Variants of a nanobody against RpfG

The target was the clostridial cyclic di-GMP phosphodiesterase response regulator RpfG, or possibly one domain of it: MSVAPEAAALLERLRNHSMTTYQHSCNVGNLASALAEGLGMQQDEVNVITLGGLLHDIGKVRVRTSILHKAARLTPAEWEVMRRHPDFGVQILATLEKFDIIEPLVAYHHERWDGKGYYGLEGNDIPLGARIIALADAFDAMTSSRAYQYSKNLQDGIQELATGAGKQFDPRLVELFFDIMPAVLKRNSRRAS

The starting binder was a 123-residue nanobody: EVQLVESGGGLVQPGRSLTLSCAASGFTVSRNIMGWYRQAPGKQRELVAAIYGSDTYYADSVKGRFTISRDNAKNSIYLQMNSLRPEDTALYYCAIIQLGYPTYDDDDDDNYWGQGTQVTVSS

Structure prediction before any mutation:
């Protein structure tokens, strides 16, 4: 992928800013890749979705770590900053000229299937890659330990995805995730040392 | 077994040049994202330069002074460092950069790392 050195640099910036956000972003990229493969996408499309997942939170380099890692509820002013990270991410990517194909994925990864997301896109108006990343993002957030929220175990995460099908999440993608989930979880664990 | 062996570091005066080398075995450098990172004591590590195919990246702090290159026949990458400054003092690492699975139990990222070579720029 011709943008790989630039992507590595962006991910290093994210890692230096927030290790937990970086780890989350890599997990989301890996899960988004598996979902794209499960849909039968061509390798070039899978690569675009993977890159979108890896970089979906890059805008958080412009969010102060006191907000980003806050253990308590965010104030309304802090939420206004946090809600801007998709816009911040698109701004960062736009300076590099080579990332325009993933910019919509970063912009819209907080859209909801029911139209109640940040920009109000609904259903199939949300780019498919953004729908994939939204599902992967939510699952990782619910199943991973994070500084400012309860860690959720795997069973709770599965239940939240099932409850959200047709509301927050594309119901077809939730169905696919459950079909491929055992293989995806086994694949991630194969690389444990 | 993947191995990365850095060499070419040393103590030099400001304004001088050094060439760092990284010999790879167990892995093909031309098929992978290769990079040079540096880390000074008490500072976060920094990606200094990276190469993949015909694309390169340089950190703003080194643009115009440093050049990354690859020799496919020797399965090696290099970092030519010109006009060295005291702020370039760091342990320099060669890496095979993996964009992917960061969830290994004891791993911060998926990269494969060499042991590093020290560069010290001091009068």
């Amino acid at each position: 992928m011709s943008v790989a050195p630039e992507a590595a640099a962006l991910l290093e910036r994210l890692r230096n800013h927030s290790m937990t956000t970086y780890q989350h972003s890599c997990n989301v990229g890996n899960l988004a890749s598996a979902l794209a493969e499960g849909l039968g996408m061509q390798q070039d499309e899978v690569n675009v979705i993977t890159l979108g997942g890896l970089l979906h939170d890059i805008g958080k380099v412009r969010v102060r770590t006191s907000i980003l890692h806050k253990a308590a509820r965010l104030t309304p002013a802090e939420w206004e900053v946090m809600r801007r990270h998709p816009d911040f991410g698109v701004q960062i990517l736009a300076t590099l000229e080579k990332f325009d194909i993933i910019e919509p994925l970063v912009a819209y990864h907080h859209e909801r299937w029911d139209g109640k997301g940040y920009y109000g896109l609904e259903g199939n108006d949300i780019p498919l890659g953004a729908r994939i990343i939204a599902l992967a993002d939510a699952f990782d957030a619910m199943t991973s330990s994070r500084a400012y929220q309860y860690s959720k175990n795997l069973q709770d995460g599965i239940q939240e995805l099932a409850t959200g099908a047709g509301k927050q999440f594309d119901p077809r993608l939730v169905e696919l995730f459950f079909d491929i989930m055992p293989a995806v979880l086994k694949r991630n664990s194969r690389r444990a040392s | 077994e993947v191995q990365l062996v850095e060499s070419g570091g040393g103590l030099v005066q400001p304004g001088r040049s050094l060439t760092l080398s990284c010999a790879a075995s167990g892995f093909t450098v031309s098929r992978n994202i290769m990079g040079w990172y540096r880390q000074a004591p008490g500072k976060q590590r920094e990606l200094v330069a990276a190469i993949y195919g015909s694309d390169t990246y340089y950190a703003d702090s080194v643009k115009g002074r440093f050049t990354i290159s690859r020799d496919n026949a020797k399965n090696s990458i290099y970092l030519q460092m010109n006009s060295l400054r005291p702020e370039d003092t760091a342990l320099y690492y060669c890496a095979i950069i993996q964009l992917g699975y960061p969830t290994y139990d004891d791993d911060d990222d998926d990269n494969y790392w060499g042991q590093g070579t020290q560069v010290t720029v001091s009068s």

In the starting model, the nanobody's framework and CDRs covered the target's N-terminal helix, from A4 and P5 through A8 to E12, R15 and N16. CDR3 reached farther, to target M19, Y22, C26, N27 and R191. Numbering runs sequentially along each chain and follows no antibody scheme. Every structure and binding outcome here was computed, and none was measured.

Round 1 made G100->S in CDR3, where the glycine grazed target C26. Engineered into the starting design, the edit was predicted to loosen binding greatly. The variant could not be placed reliably on the target. The loop may need glycine's backbone freedom, or lack room for a side chain.

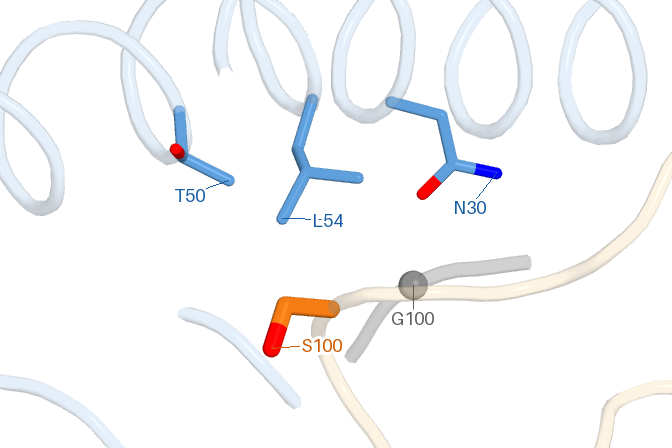
G100->S near target N30, T50 and L54, with the old side chain gray, the new one orange and target residues blue. Each close-up shows one of several predicted models, with close polar atoms joined by dashes; the discussion ignores those that don't recur across predictions.

Round 2 made I33->L in CDR1, where the isoleucine rested against target A4. The computed call was a large gain, and this variant became the current lead. Leucine reached both target A4 and P5, while binder R45 lost its packing against target E12. Moving the branch one carbon outward probably fitted this small nonpolar patch better.

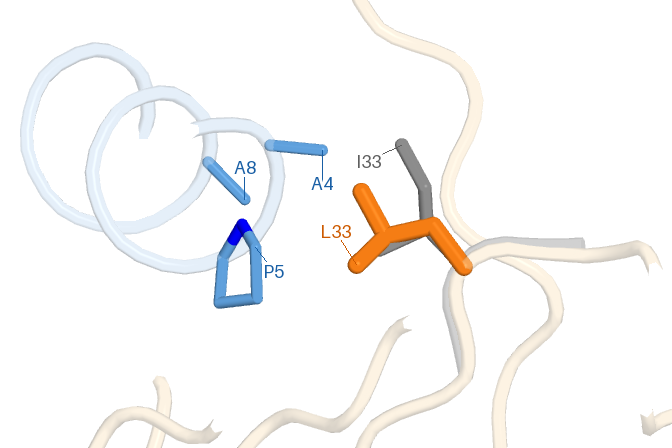
I33->L beside target A4, P5 and A8.

Round 3 made S54->D at a CDR2 position with no lasting target contact. Modelled engagement was comparable to that of the current lead, so serine stayed. The aspartate found no partner either, and presumably left its charge in solvent.

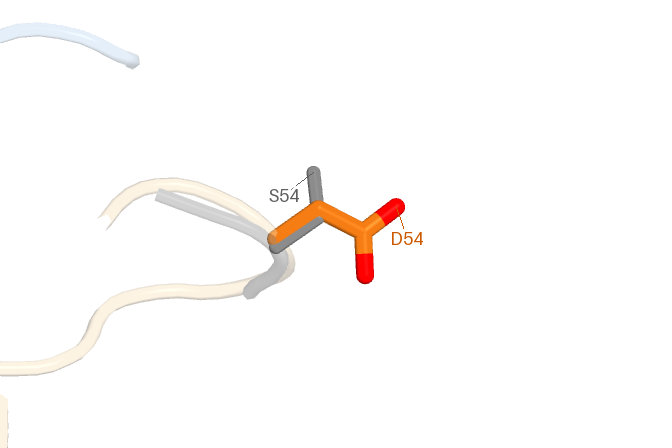
S54->D, with no target residue near enough to draw.

Round 4 made I51->Y in CDR2, where the isoleucine only brushed target P5. Predicted binding deteriorated sharply, and the edit was dropped. No dependable complex emerged. The bulky ring may have disturbed the neighbouring binder residues A50 and Y52, which both met P5.

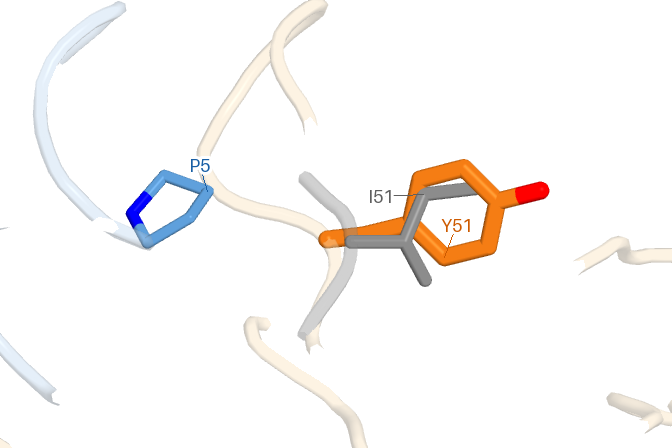
I51->Y laid onto the earlier design's pose, near target P5.

Round 5 made R31->F in CDR1, where the arginine had no persistent contact with the target. The edit was predicted to tighten binding and was carried forward with L33. Phenylalanine made no steady contact either, so the contacts do not explain the gain.

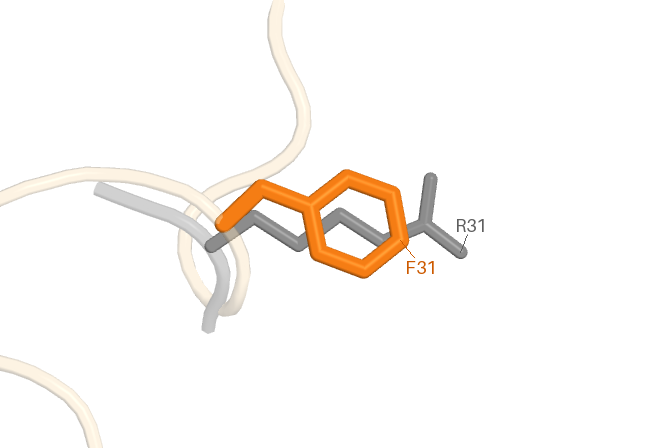
R31->F, with no target residue within drawing range.

Round 6 made D55->M in CDR2, where the aspartate lay against target S2 and P5. The binding call was a large predicted loss, and aspartate stayed. The variant had no convincing docked position. A short polar group may suit this edge better than a long nonpolar one. Charge could also matter, although a salt bridge to target K98 in the starting model was not evident in the current lead.

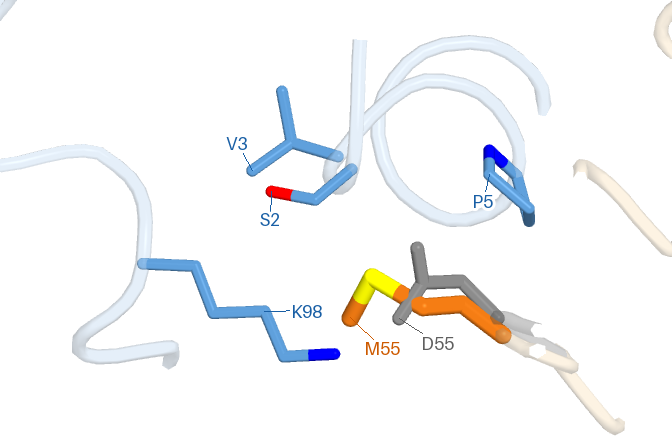
D55->M laid onto the earlier design's pose, with target S2, V3, P5 and K98.

Round 7 made L33->V, replacing the leucine that covered target A4 and P5. Computed engagement was greatly reduced, so leucine was kept. Valine only skimmed A4, and binder D55 now sat near the like charge of target E6. The shorter side chain probably could not span the patch.

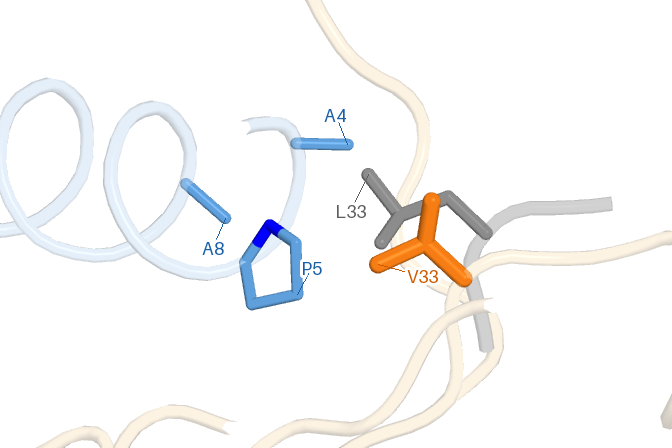
L33->V beside target A4, P5 and A8.

Round 8 made D110->A in CDR3, where the aspartate had no stable target partner. Predicted binding improved, and A110 joined F31 and L33 in the current lead. Alanine made no steady contact itself, but binder P102 gained target N30 and N188, and binder T103 gained target C26, while binder L99 lost target A7. Removing a charge from this run of aspartates may have let the loop settle differently.

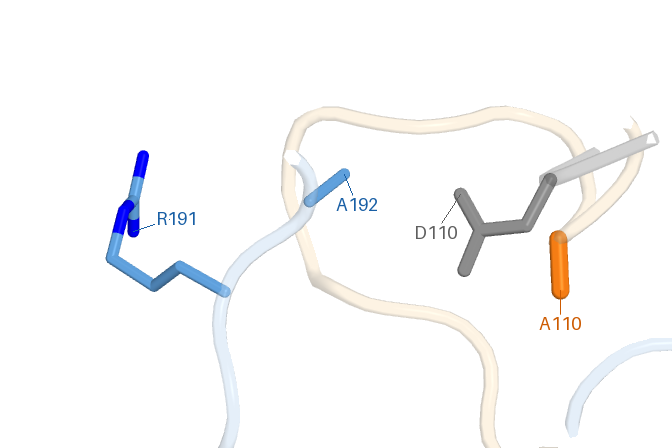
D110->A with target R191 and A192.

Round 9 made L33->D, again at the leucine over target A4 and P5. Built into the current lead, the edit was predicted to weaken binding severely and was discarded. No reliable pose was found. Burying a carboxylate against alanine and proline would probably cost hydration with little in return.

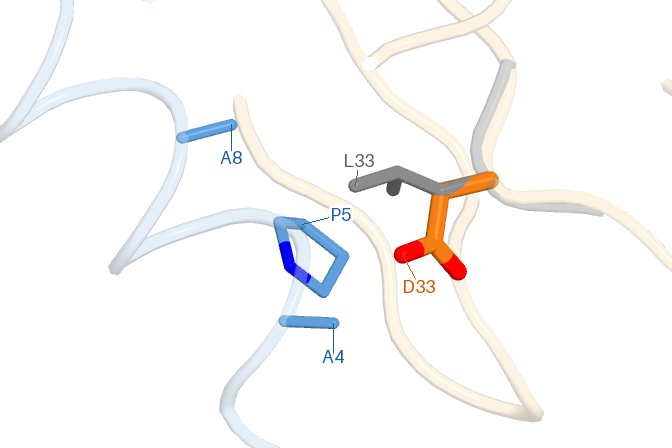
L33->D laid onto the earlier design's pose, beside target A4, P5 and A8.

Round 10 made L33->F, putting a ring where leucine met target A4 and P5. The computed call was a large loss, and leucine remained. Phenylalanine kept those contacts and added target A8, and binder L99 reached target L54. However, binder Q44 lost its hydrogen bond to the target N16 backbone, and binder L47 and A50 lost target E12 and P5, respectively. The ring may have wedged the rest of the interface out of register.

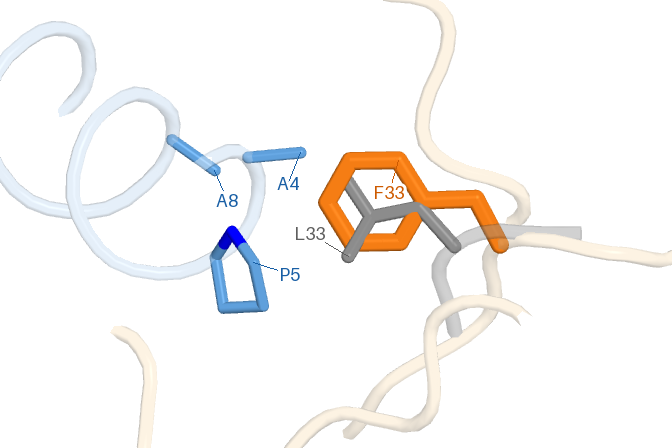
L33->F beside target A4, P5 and A8.

Round 11 made L33->N at the same contact with target A4 and P5. Modelled engagement fell far below that of the current lead, which stood. The binding mode was left uncertain. Asparagine is roughly leucine's shape and is uncharged, which suggests that polarity itself was unwelcome here.

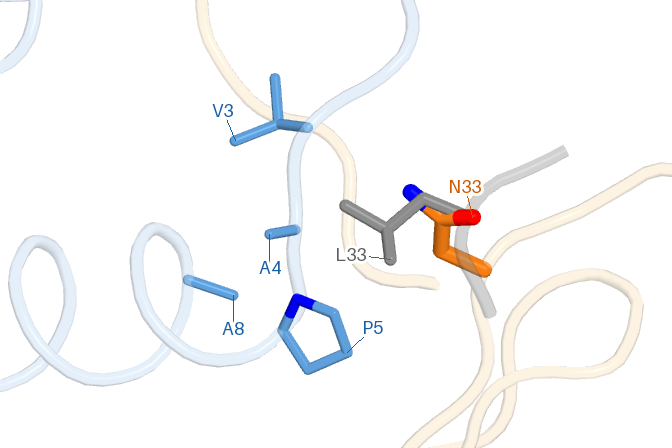
L33->N beside target V3, A4, P5 and A8.

Round 12 made L99->E in CDR3, where the leucine sat against target A4 and A8. Predicted binding deteriorated steeply, and the edit was set aside. The variant could not be docked with confidence, plausibly because alanine methyl groups offer a buried charge no compensation.

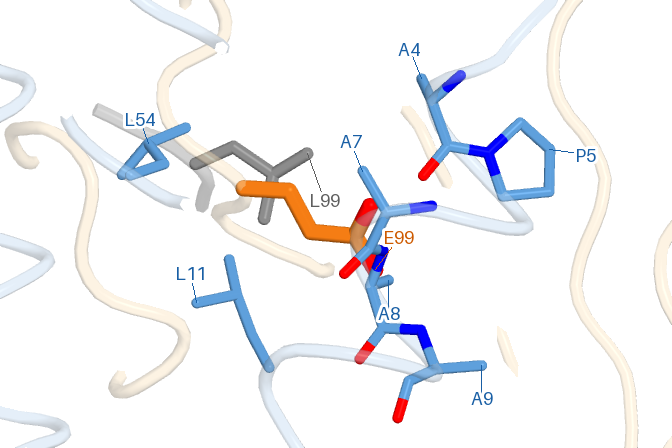
L99->E laid onto the earlier design's pose, with target residues including A4, A7, A8, L11 and L54.

Round 13 made D105->S in CDR3, where the aspartate lightly touched target R146. The edit was predicted to preserve binding and was not adopted. Serine had no steady partner. Binder L99 regained target A7, while the contacts that binder P102 and T103 had gained in round 8 disappeared, so those alone may not explain that earlier improvement.

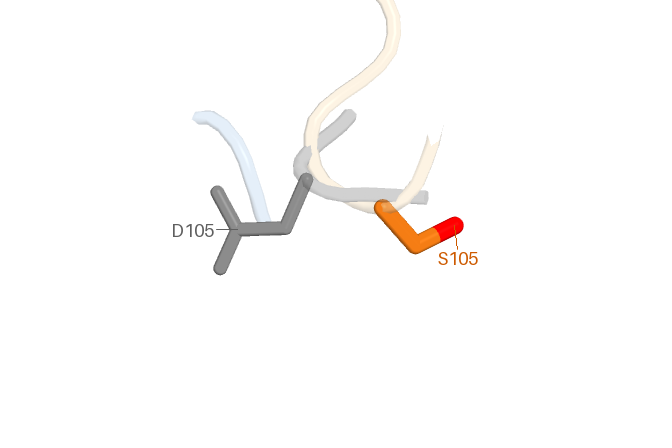
D105->S with the old binder laid onto the new pose and no target residue close enough to draw.

Round 14 made Y101->I in CDR3, where the tyrosine just reached target C26. The computed call was essentially no change, and tyrosine stayed. Isoleucine grazed target C26 and R191. Binder L99 gained target A7 and L11, while binder L47, P102 and T103 lost target E12, N188 and C26, respectively. These shifts may have roughly cancelled.

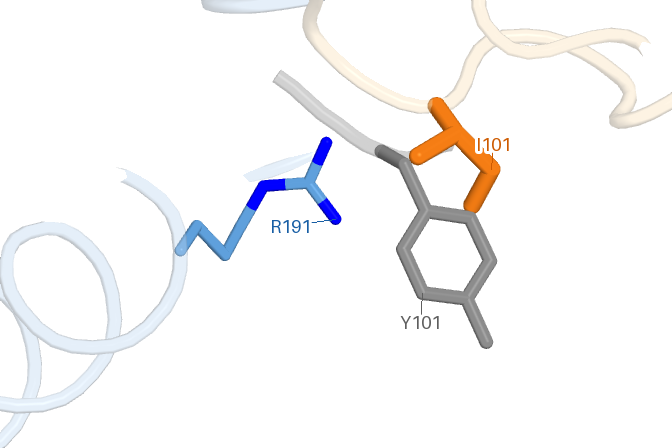
Y101->I near target R191.

Round 15 made I97->M in CDR3, where the isoleucine pressed against target A8. Predicted engagement was much reduced, so isoleucine was retained. Methionine scarcely reached A8, although binder Y37 gained a hydrogen bond to target E12. The flexible chain probably filled this space less well than the compact, branched one.

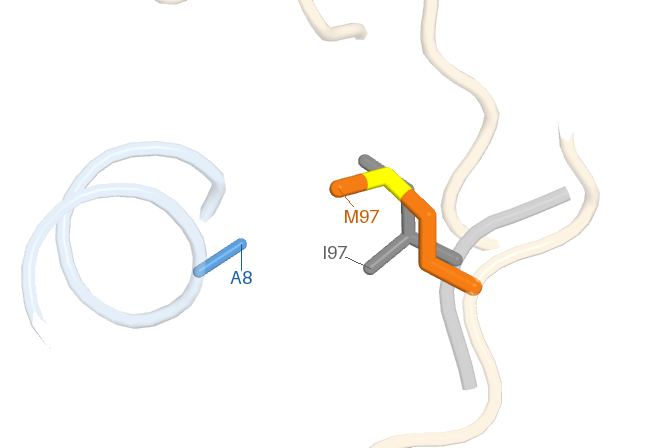
I97->M beside target A8.

Round 16 made I51->T at the CDR2 isoleucine that brushed target P5. Modelled binding held steady, and the current lead was unchanged. Threonine made the same marginal contact. Taken with the tyrosine result, this suggests that compact shape mattered more here than hydrophobicity.

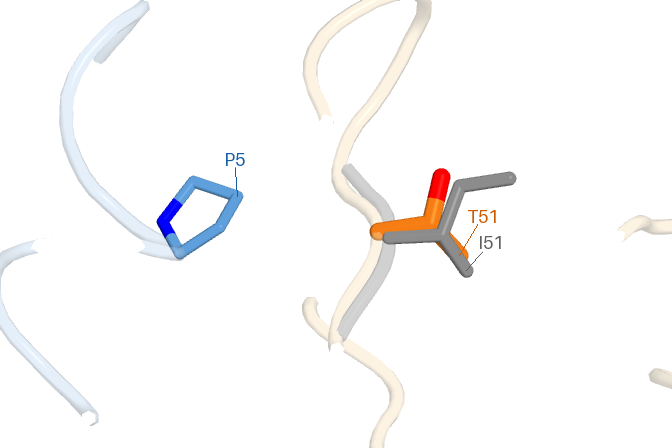
I51->T near target P5.

The best design overall carried R31->F/I33->L/D110->A and was predicted to bind far better than the start, with a confidently modelled interface: EVQLVESGGGLVQPGRSLTLSCAASGFTVSFNLMGWYRQAPGKQRELVAAIYGSDTYYADSVKGRFTISRDNAKNSIYLQMNSLRPEDTALYYCAIIQLGYPTYDDDDDANYWGQGTQVTVSS

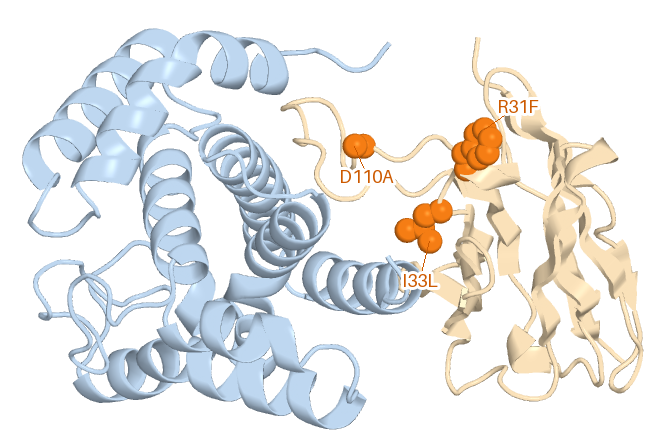
The whole final complex, with the target pale blue, the binder pale orange and the side chains changed by R31->F/I33->L/D110->A as orange spheres.

The predictions favored a closely fitted aliphatic surface over target A4, P5 and A8, supplied by binder L33, I97 and L99. Binder A50, Y52, D55 and Y57 surrounded target P5. Farther along, binder R45 and D108 formed salt bridges with target E12 and R15, respectively, binder Q44 hydrogen-bonded to target N16, and CDR3 extended over target Q23, N27 and N188. Those distant contacts were modelled but never directly edited.

On the binder, the predictions therefore favored leucine at 33 and 99, isoleucine at 97, glycine at 100, aspartate at 55 and a compact residue at 51. They also favored F31 and A110, though neither made steady contact, and they tolerated the edits tried at 54, 101 and 105. They argued against a bulky ring at 51, methionine at 55 or 97, an acid at 99, and a beta-branched, aromatic or polar side chain at 33.